Recognition of a trypanosome As/Sb reductase by an antibody Fv

A glutamine in a surface loop of the Trypanosoma As/Sb reductase stood out in this site, surrounded by the antibody's light chain. Aromatic residues lay beside it, while the heavy chain faced a patch of aspartates and arginines. All structures and outcomes here were computed, with no affinity measurements behind them.

Target: MPANYTYMDPSELVALLDDGERCASVAVIDCRDDDRAEGFIVGSVHFPSSSQLERRIHELAASLEEEGRTVIVFHCSFSQVRGPRAANRFAAALREKAICTLSVYVLRGGWNYFYAVYGVSRPELIVQ

Starting Fv: VH: EVQLQQSGPELVKPGASVKISCKASGYTFTDDYMNWMKQSPEKSLEWIGEIDADNGKATDNQKFKAKATLTVDKSSSTAYMQLKSLTSEDSAVYYCARDDLFYWGQGTSVTVSS VL: DIVLTQSPASLAVSLGQRATISCRASESVEDDGNIFLQWYQQKPGQPPKVLIYAASMLISGVPARFSGSGSGTDFSLNIHPVEEDDIAMYFCQQSLKLPYTFGGGTKLEIK

The predicted pose of the binder on its target:
Amino acid sequence: MPANYTYMDPSELVALLDDGERCASVAVIDCRDDDRAEGFIVGSVHFPSSSQLERRIHELAASLEEEGRTVIVFHCSFSQVRGPRAANRFAAALREKAICTLSVYVLRGGWNYFYAVYGVSRPELIVQ
Amino acid sequence: EVQLQQSGPELVKPGASVKISCKASGYTFTDDYMNWMKQSPEKSLEWIGEIDADNGKATDNQKFKAKATLTVDKSSSTAYMQLKSLTSEDSAVYYCARDDLFYWGQGTSVTVSS
Amino acid sequence: DIVLTQSPASLAVSLGQRATISCRASESVEDDGNIFLQWYQQKPGQPPKVLIYAASMLISGVPARFSGSGSGTDFSLNIHPVEEDDIAMYFCQQSLKLPYTFGGGTKLEIK
């Protein structure tokens, strides 16, 4: 099956988080482990990527749908493997359950790039 | 601090087997995959495979399927790679790495000599 | 398998000058505008250390004199100005498709 996610630039995510109406529909899923301790995006959900994701992916989807989240953004430190892997598995699970209300994204550059761009200029968007 | 501590150098005879360990600390071992790489003097780095540290399922590079077996021991936070039917072509430095190759162990030298 | 071809195999550069290392992939390592190509530095007796990911994004703590560029199948690592600490092997690596693959390496020396 082809991948069912799109990369989202940090500026795009920040625009959504800054939107007083749309921010409530955005969920950030942080697939990091120990490296989340370096800092993380405010309000992000910690969801490490291994078989934990496979066991709990339908529970995550149901929770996000119940909360009214429609824009689901996965990331890891660099968004080169863990984030994309998690996003692809999540999107496949949505298709299996015929859930069409959630859109799946991967944050380009991951935490490393997000922090490089916004860590100093937008400290209210991160927890350190 | 994240650390991947590999077992020490191995000097072995052709036809033998060797089991290399990679002990993880500083993170939750079951939250990530463990990767293994081979680096021989006359060849670039080659990816051997990865193993899910939670359920023990491995994805192997087809080239190494008959040579290498990947396992994990969750209770000791240790990944293992067994190399079997060793030949001189297996003489190399072997690395474990997590976070899909961004954090590496120190390497384990395997020398196969007659 | 995606084959990565590096050139040159060996490069000698004077201190303070520019070193440029090329990596060509047998097929595109780009998907949906993201590039799945990394650059590693390896000093003798040490494991590889990632410098750049996604072709051009610098790992935190890596000096700004390292830079990467390219798209599709053609990529470059630049080091300017070259310092003595940069004597090492350099590898490109792709993470778009399994098996992950590495370039053959480029040895950088100071002349």
């Amino acid at each position: 099956m082809p991948a069912n996610y799109t990369y989202m630039d940090p500026s795009e995510l920040v625009a959504l988080l800054d939107d007083g109406e749309r921010c409530a529909s955005v969920a950030v899923i942080d697939c990091r482990d120990d490296d989340r301790a370096e800092g993380f995006i405010v309000g992000s959900v910690h969801f490490p990527s291994s078989s934990q994701l496979e066991r709990r992916i339908h529970e995550l989807a149901a929770s996000l749908e119940e909360e009214g989240r429609t824009v689901i953004v996965f990331h890891c430190s660099f968004s080169q493997v863990r984030g994309p892997r998690a996003a692809n598995r999540f999107a496949a699970a949505l298709r299996e359950k015929a859930i069409c209300t959630l859109s799946v994204y991967v944050l380009r550059g991951g935490w490393n790039y997000f922090y490089a761009v916004y860590g100093v200029s937008r400290p209210e968007l991160i927890v350190q | 601090e994240v650390q991947l501590q590999q077992s020490g150098p191995e000097l072995v005879k052709p036809g033998a087997s060797v089991k290399i360990s990679c002990k993880a600390s500083g993170y939750t071992f079951t939250d990530d995959y463990m990767n293994w790489m081979k680096q021989s003097p006359e060849k670039s780095l080659e990816w051997i495979g990865e193993i899910d540290a939670d359920n023990g399922k491995a994805t192997d590079n087809q080239k190494f399927k008959a040579k290498a077996t990947l396992t994990v021991d969750k209770s000791s936070s240790t990944a293992y790679m067994q190399l079997k039917s060793l030949t001189s072509e297996d003489s190399a430095v072997y690395y474990c790495a997590r976070d899909d190759l961004f954090y590496w162990g120190q390497g384990t030298s395997v020398t196969v000599s007659s | 398998d995606i084959v990565l071809t590096q050139s040159p195999a060996s490069l000698a550069v004077s201190l303070g000058q520019r070193a440029t290392i090329s990596c060509r992939a047998s097929e595109s390592v780009e998907d949906d505008g993201n590039i799945f190509l990394q650059w590693y530095q390896q000093k003798p007796g040490q494991p590889p250390k990632v410098l750049i990911y996604a072709a051009s994004m610098l790992i935190s703590g890596v000096p700004a004199r390292f830079s990467g560029s390219g798209s599709g199948t053609d990529f470059s690592l630049n080091i300017h100005p070259v310092e003595e600490d940069d004597i090492a092997m350099y590898f490109c690596q792709q993470s778009l498709k399994l098996p992950y693959t590495f370039g053959g390496g480029t040895k950088l020396e100071i002349k």

Numbering runs sequentially along each chain rather than by an antibody scheme. Binder residues are marked VH or VL, and unmarked residues belong to the target. Each mutant was compared with the template, the best design up to that point.

The mutant VL F36H/Y53H replaced two aromatic residues near that glutamine, Q80. VL F36 in CDR-L1 packed against Y7 and Q80. The framework residue VL Y53 lay against F78, Q80, G109 and N112, hydrogen bonding to N112 and the G109 backbone. The prediction was a severe regression. No reliable complex emerged, perhaps because the smaller, more polar histidines could not fill this aromatic region.

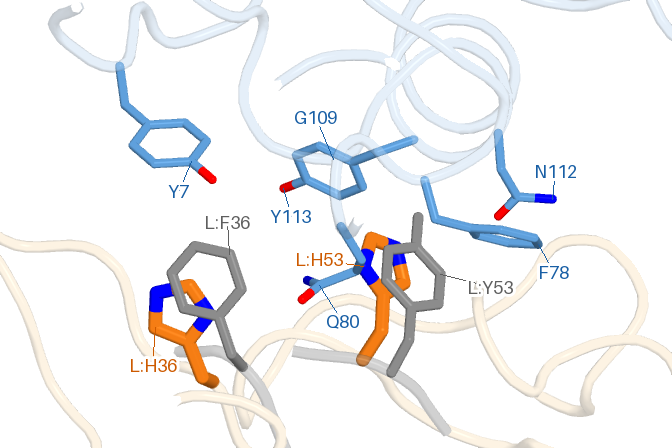
VL F36H/Y53H near Y7, F78, Q80 and N112, with old side chains gray, new ones orange and target residues blue. In every panel, a dashed line is a polar contact in that particular model; only those that persist from model to model count as bonds in the text.

In VH D31N/VL D31H, one aspartate came from CDR-H1, where it touched P48 and the like-charged D33, and the other from CDR-L1, where it grazed Y7. Predicted affinity improved, and this mutant became the template. VH N31 hydrogen bonded to D33, and VL H31 packed against A3. Exchanging charge repulsion for an amide donor plausibly helped, although either replacement could have contributed.

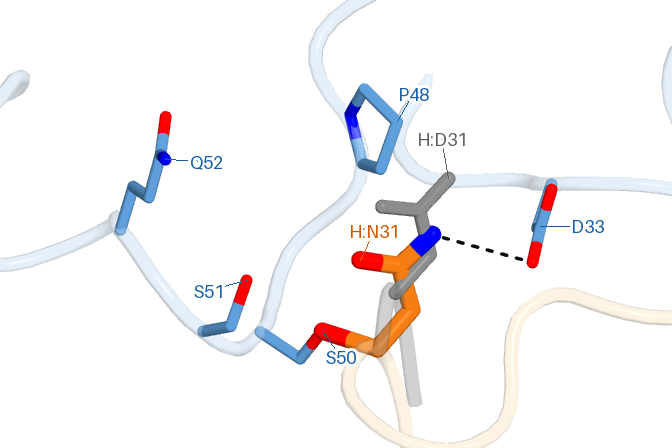
VH D31N near D33 and P48.

VH Y33E/VL N34D put acids in place of a CDR-H1 tyrosine that lay against R85 and bonded to R89, and a CDR-L1 asparagine that bonded to Y7 and Q80. The modelled grip loosened greatly. VH E33 formed a salt bridge with R85 but lost R89. VL D34 kept Y7 but lost Q80, and neighboring bonds from VL D32 and VL I35 disappeared. The new ion pair apparently could not offset this disruption.

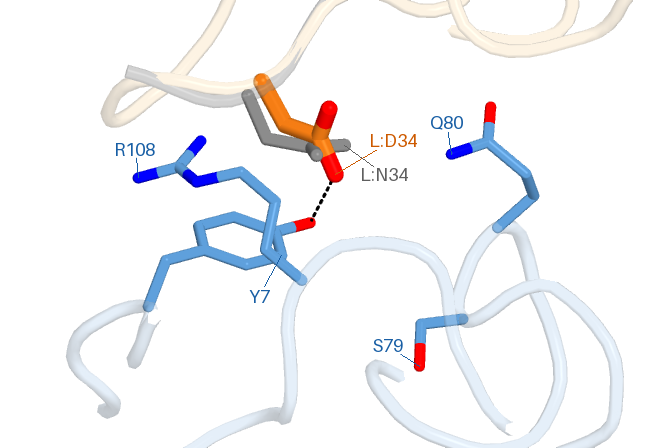
VL N34D near Y7, Q80 and R108.

VH Y27V/VL Y53M removed a CDR-H1 ring resting on D34 and the framework tyrosine, which in this template also bonded to the Y113 backbone. It looked like a long step backward in predicted binding. VH V27 hardly reached the target, VL M53 retained only F78, and the backbones of VL L58 and VL S60 let go of N112. Methionine has neither a ring nor a hydroxyl, which probably cost this region its organization.

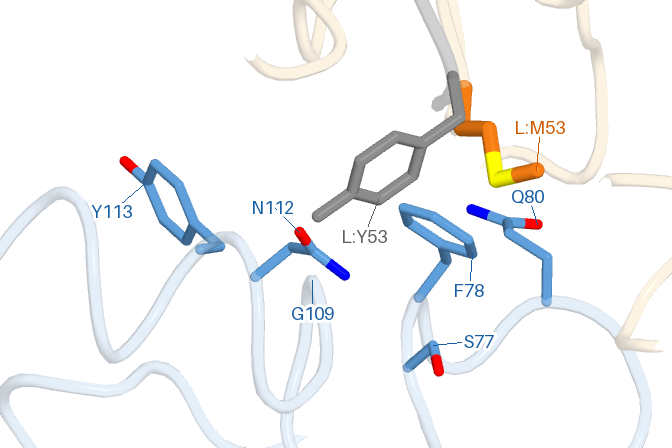
VL Y53M near F78, Q80, G109 and N112.

VH G26N/VL A54V enlarged small residues in CDR-H1 and CDR-L2 that merely brushed D34 and Q80, respectively. The complex was expected to weaken. VH N26 found no lasting partner, while VL V54 packed on Q80 and VL Y53 ceased to do so. The branched valine may have displaced a more useful contact.

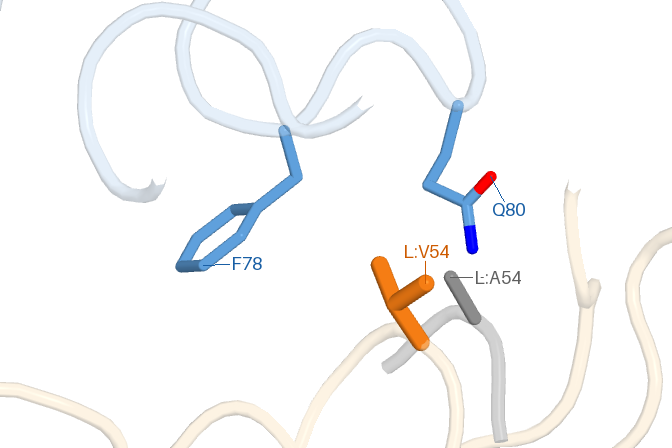
VL A54V near F78 and Q80.

VL D32S/Y100W altered a CDR-L1 aspartate that touched T6 and bonded to the Y7 backbone, and a CDR-L3 tyrosine just within reach of V81. Computed affinity was higher, and the mutant became the template. VL S32 packed on Y5 and bonded to its backbone, also pairing main chain to main chain with Y7. VL W100 packed on V81. A closer fit to the target's N-terminal segment and a larger ring may have outweighed the bonds lost from VL N34 to Y7 and from VL Y53 to Y113.

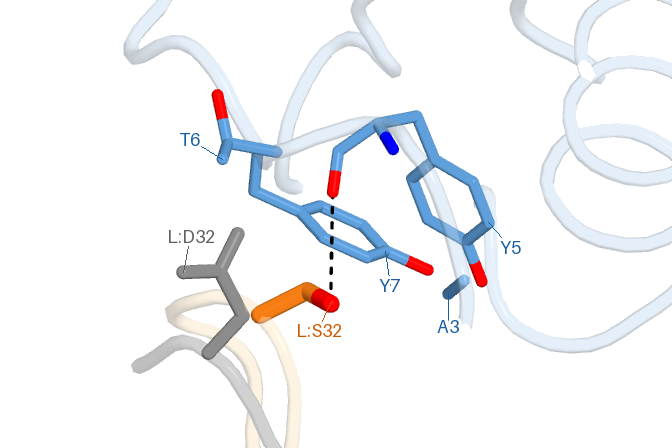
VL D32S near Y5, T6 and Y7.

VH E50K/VL F36Y reversed a CDR-H2 charge paired with R85 and added a hydroxyl to the ring packed on Y7. The model showed a regression from the template. VH K50 made no stable contact, as might be expected of a lysine facing arginine. VL Y36 and VL N34 bonded to Y7, but VL S32 lost its backbone bonds, so either change could have been costly.

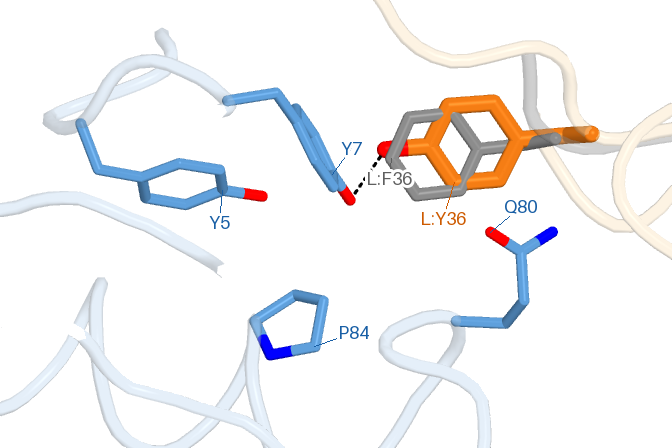
VL F36Y near Y5, Y7 and Q80.

VH D99E/VL N34T lengthened a CDR-H3 acid, by now paired with R85, and replaced the asparagine that touched Y7 and bonded to Q80. Predicted affinity was badly compromised. VH E99 kept the salt bridge and added packing on V81, R82 and R85. VL T34 bonded to R108 instead of Q80, and VL S32 lost its main-chain pairing with Y7. The damage therefore seemed to lie in CDR-L1.

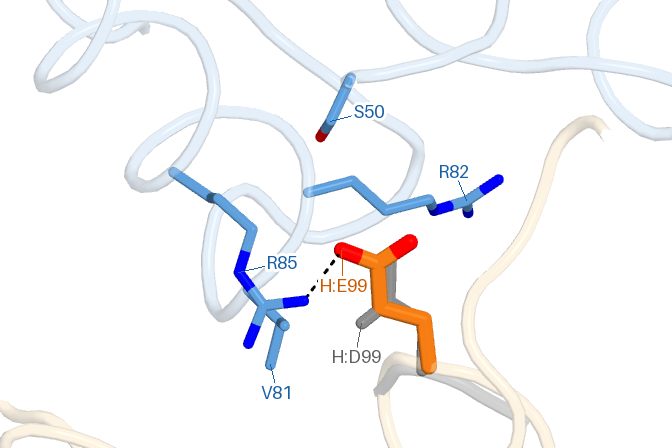
VH D99E near V81, R82 and R85.

VH T28A/F102G trimmed a CDR-H1 threonine whose backbone bonded to D33 and a CDR-H3 phenylalanine packed on F78. Grafting these onto the template loosened its predicted hold. VH A28 preserved the bond, which needed no side chain. VH G102 lost F78, and VH D100 left V81 and came near the like-charged D35. Losing the ring and making the loop more flexible was the likelier cause.

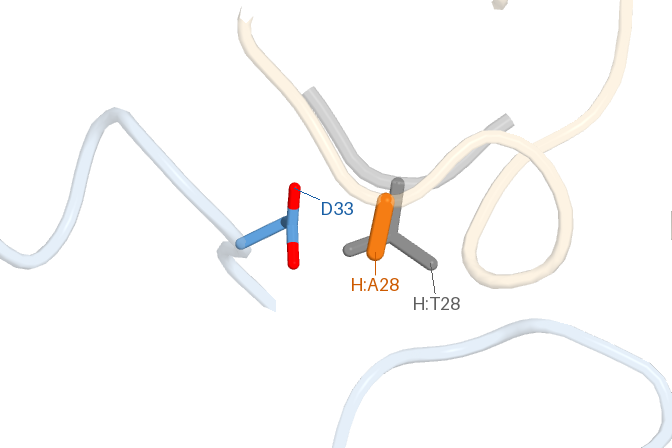
VH T28A near D33.

VH D99I/VL H31M substituted nonpolar side chains for the acid paired with R85 and the histidine resting on A3. In the computation it looked like a wash, and the template stayed. Neither new residue held a steady contact, but VH D100 gained packing on R82, VL F36 reached P84 and VL N34 bonded to Y7. The old contacts were evidently dispensable or compensated.

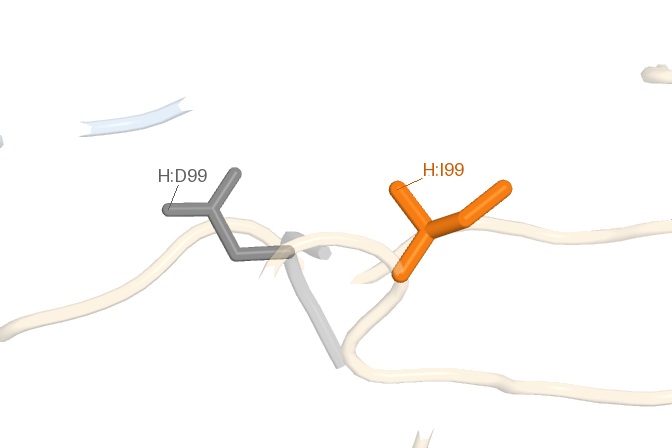
VH D99I, with the old binder laid onto the new pose and no target residue close enough to draw.

VH N31D/E50Y changed the amide that bonded to D33 and touched S49, along with the glutamate paired with R85. It was expected to weaken the complex substantially. VH D31 again placed negative charge beside D33, VH Y50 found no steady partner, and VL S32 lost its bond to Y5. Electrostatic complementarity appeared to suffer at both replaced positions.

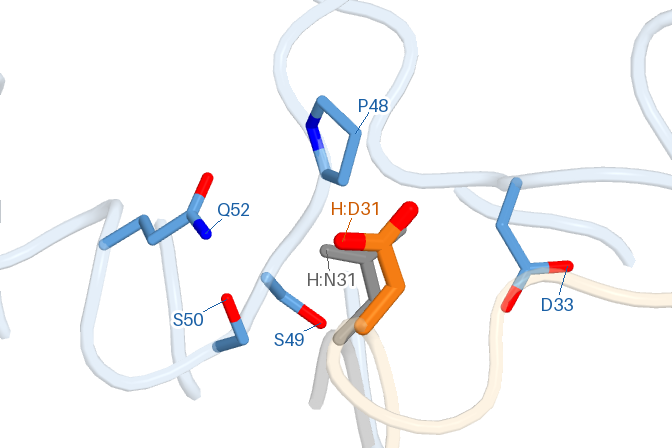
VH N31D near D33, P48 and S49.

VH D52E/VL L37Y altered residues in CDR-H2 and CDR-L1 that only skimmed S51 and Q80, respectively. Predicted affinity was similar, and the template was retained. VH E52 packed on S51 and formed a salt bridge with R89, while VL Y37 stayed marginal. The added ion pair may have repaid little more than the cost of shedding water.

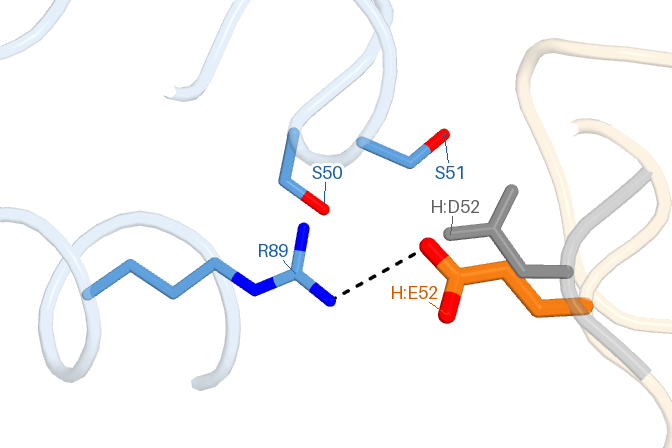
VH D52E near S51 and R89.

VH D99E/VL I59V combined lengthening of the acid at R85 with shortening of a CDR-L2 isoleucine packed on F78. The prediction was an improvement, and this became the template. VH E99 held R85 and packed on V81 and R82, while VL V59 kept F78. The glutamate's extra methylene plausibly improved the fit. This also pointed to VL N34T as the liability in the earlier mutant carrying VH D99E.

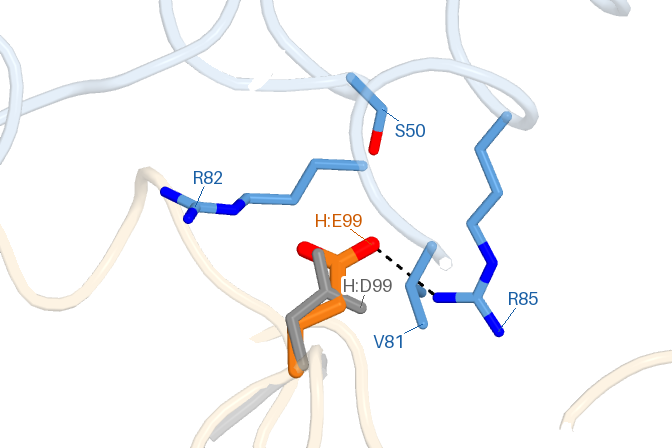
VH D99E near V81, R82 and R85.

VH N31D/VL S60L replaced the amide bonded to D33 and a CDR-L2 serine whose backbone bonded to N112. Modelled affinity was compromised. VL L60 kept that bond and added packing on N112 and A116, but VH D31 lost its hydrogen bond and faced D33 with like charge. Repulsion seemed the better explanation.

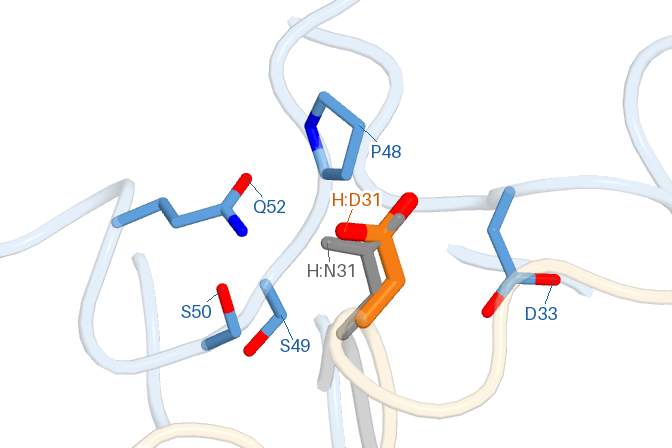
VH N31D near D33, P48 and S49.

VH G26Y/VL N34D changed the glycine at the fringe of D34 and the asparagine bonded to Q80. The predicted grip loosened sharply. VH Y26 remained peripheral. VL D34 still packed on Y7, but both it and VL Q38 lacked their former bonds to Q80. Unlike asparagine, aspartate cannot donate a side-chain hydrogen bond, which may have unsettled this network.

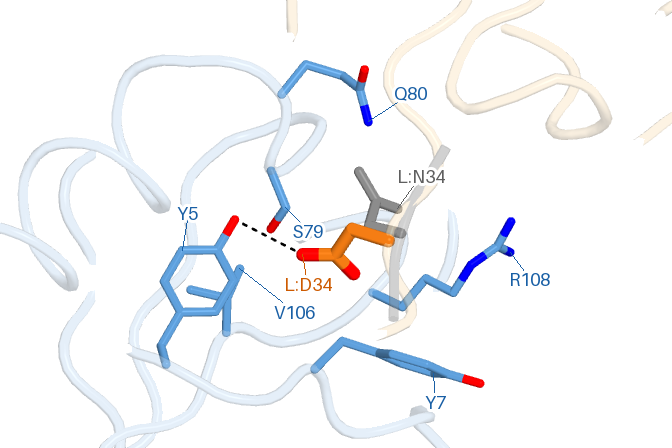
VL N34D near Y7, Q80 and R108.

VH D52Q/VL S95H altered the aspartate at the edge of S51 and a CDR-L3 serine that scarcely met Q80. By prediction, this was a step backward. VH Q52 remained marginal. VL H95 packed on Q80 and bonded to its side chain and backbone, but VL Q38 lost Q80, VL F36 lost Y7 and VL V59 lost F78. The histidine seemed to compete with an established arrangement.

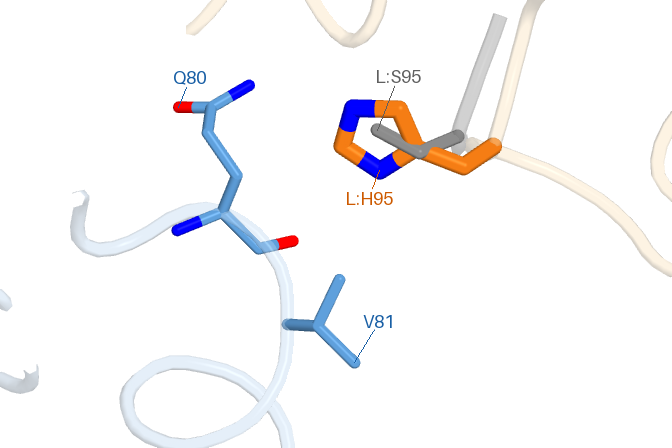
VL S95H near Q80 and V81.

VH E99G/VL Y53W removed the side chain spanning V81, R82 and R85 and enlarged the tyrosine set among F78, Q80, G109 and N112. The complex was expected to be far weaker, and no dependable pose was found. Tryptophan may have fitted poorly without the tyrosine hydroxyl, while glycine may have loosened CDR-H3, but the effects could not be separated.

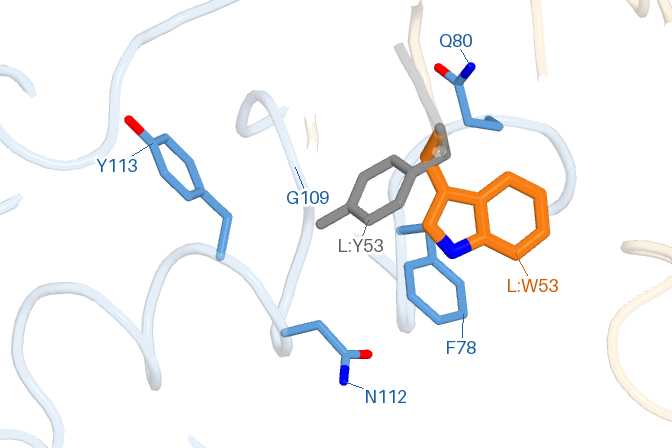
VL Y53W near F78, Q80, G109 and N112.

The best design carried VH D31N/D99E and VL D31H/D32S/I59V/Y100W. It was predicted to bind far better than the starting Fv, with a confidently modelled interface.

Final Fv: VH: EVQLQQSGPELVKPGASVKISCKASGYTFTNDYMNWMKQSPEKSLEWIGEIDADNGKATDNQKFKAKATLTVDKSSSTAYMQLKSLTSEDSAVYYCAREDLFYWGQGTSVTVSS VL: DIVLTQSPASLAVSLGQRATISCRASESVEHSGNIFLQWYQQKPGQPPKVLIYAASMLVSGVPARFSGSGSGTDFSLNIHPVEEDDIAMYFCQQSLKLPWTFGGGTKLEIK

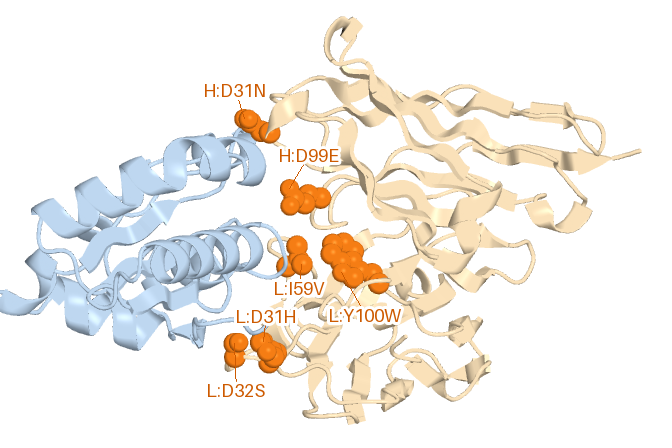
The final complex, with the target pale blue, the binder pale orange and side chains differing from the start as orange spheres.

The predictions favored a binder that held Q80 with neutral amides at VL N34 and VL Q38 and with the backbone of VL I35. They favored tyrosine at VL 53, against F78, G109 and N112, and phenylalanines at VL 36 and VH 102, against Y7 and F78. Every mutant that replaced VL N34 or VL Y53 fared much worse, though each carried a second change. A small polar residue at VL 32 suited the backbone of Y5 and Y7.

On the charged side, the models preferred a neutral donor at VH 31 beside D33, with VH R98 paired to D34. Acids at VH 50, 54, 99 and 100 met R85, R55 and R82, although the one at VH 99 could be lost without evident cost in one mutant. Negative charge beside D33 or at VL 34, loss of the acid at VH 50, and extra bulk at VL 54 or VL 95 all accompanied weaker predicted binding. New contacts offered little when they displaced those already surrounding Q80.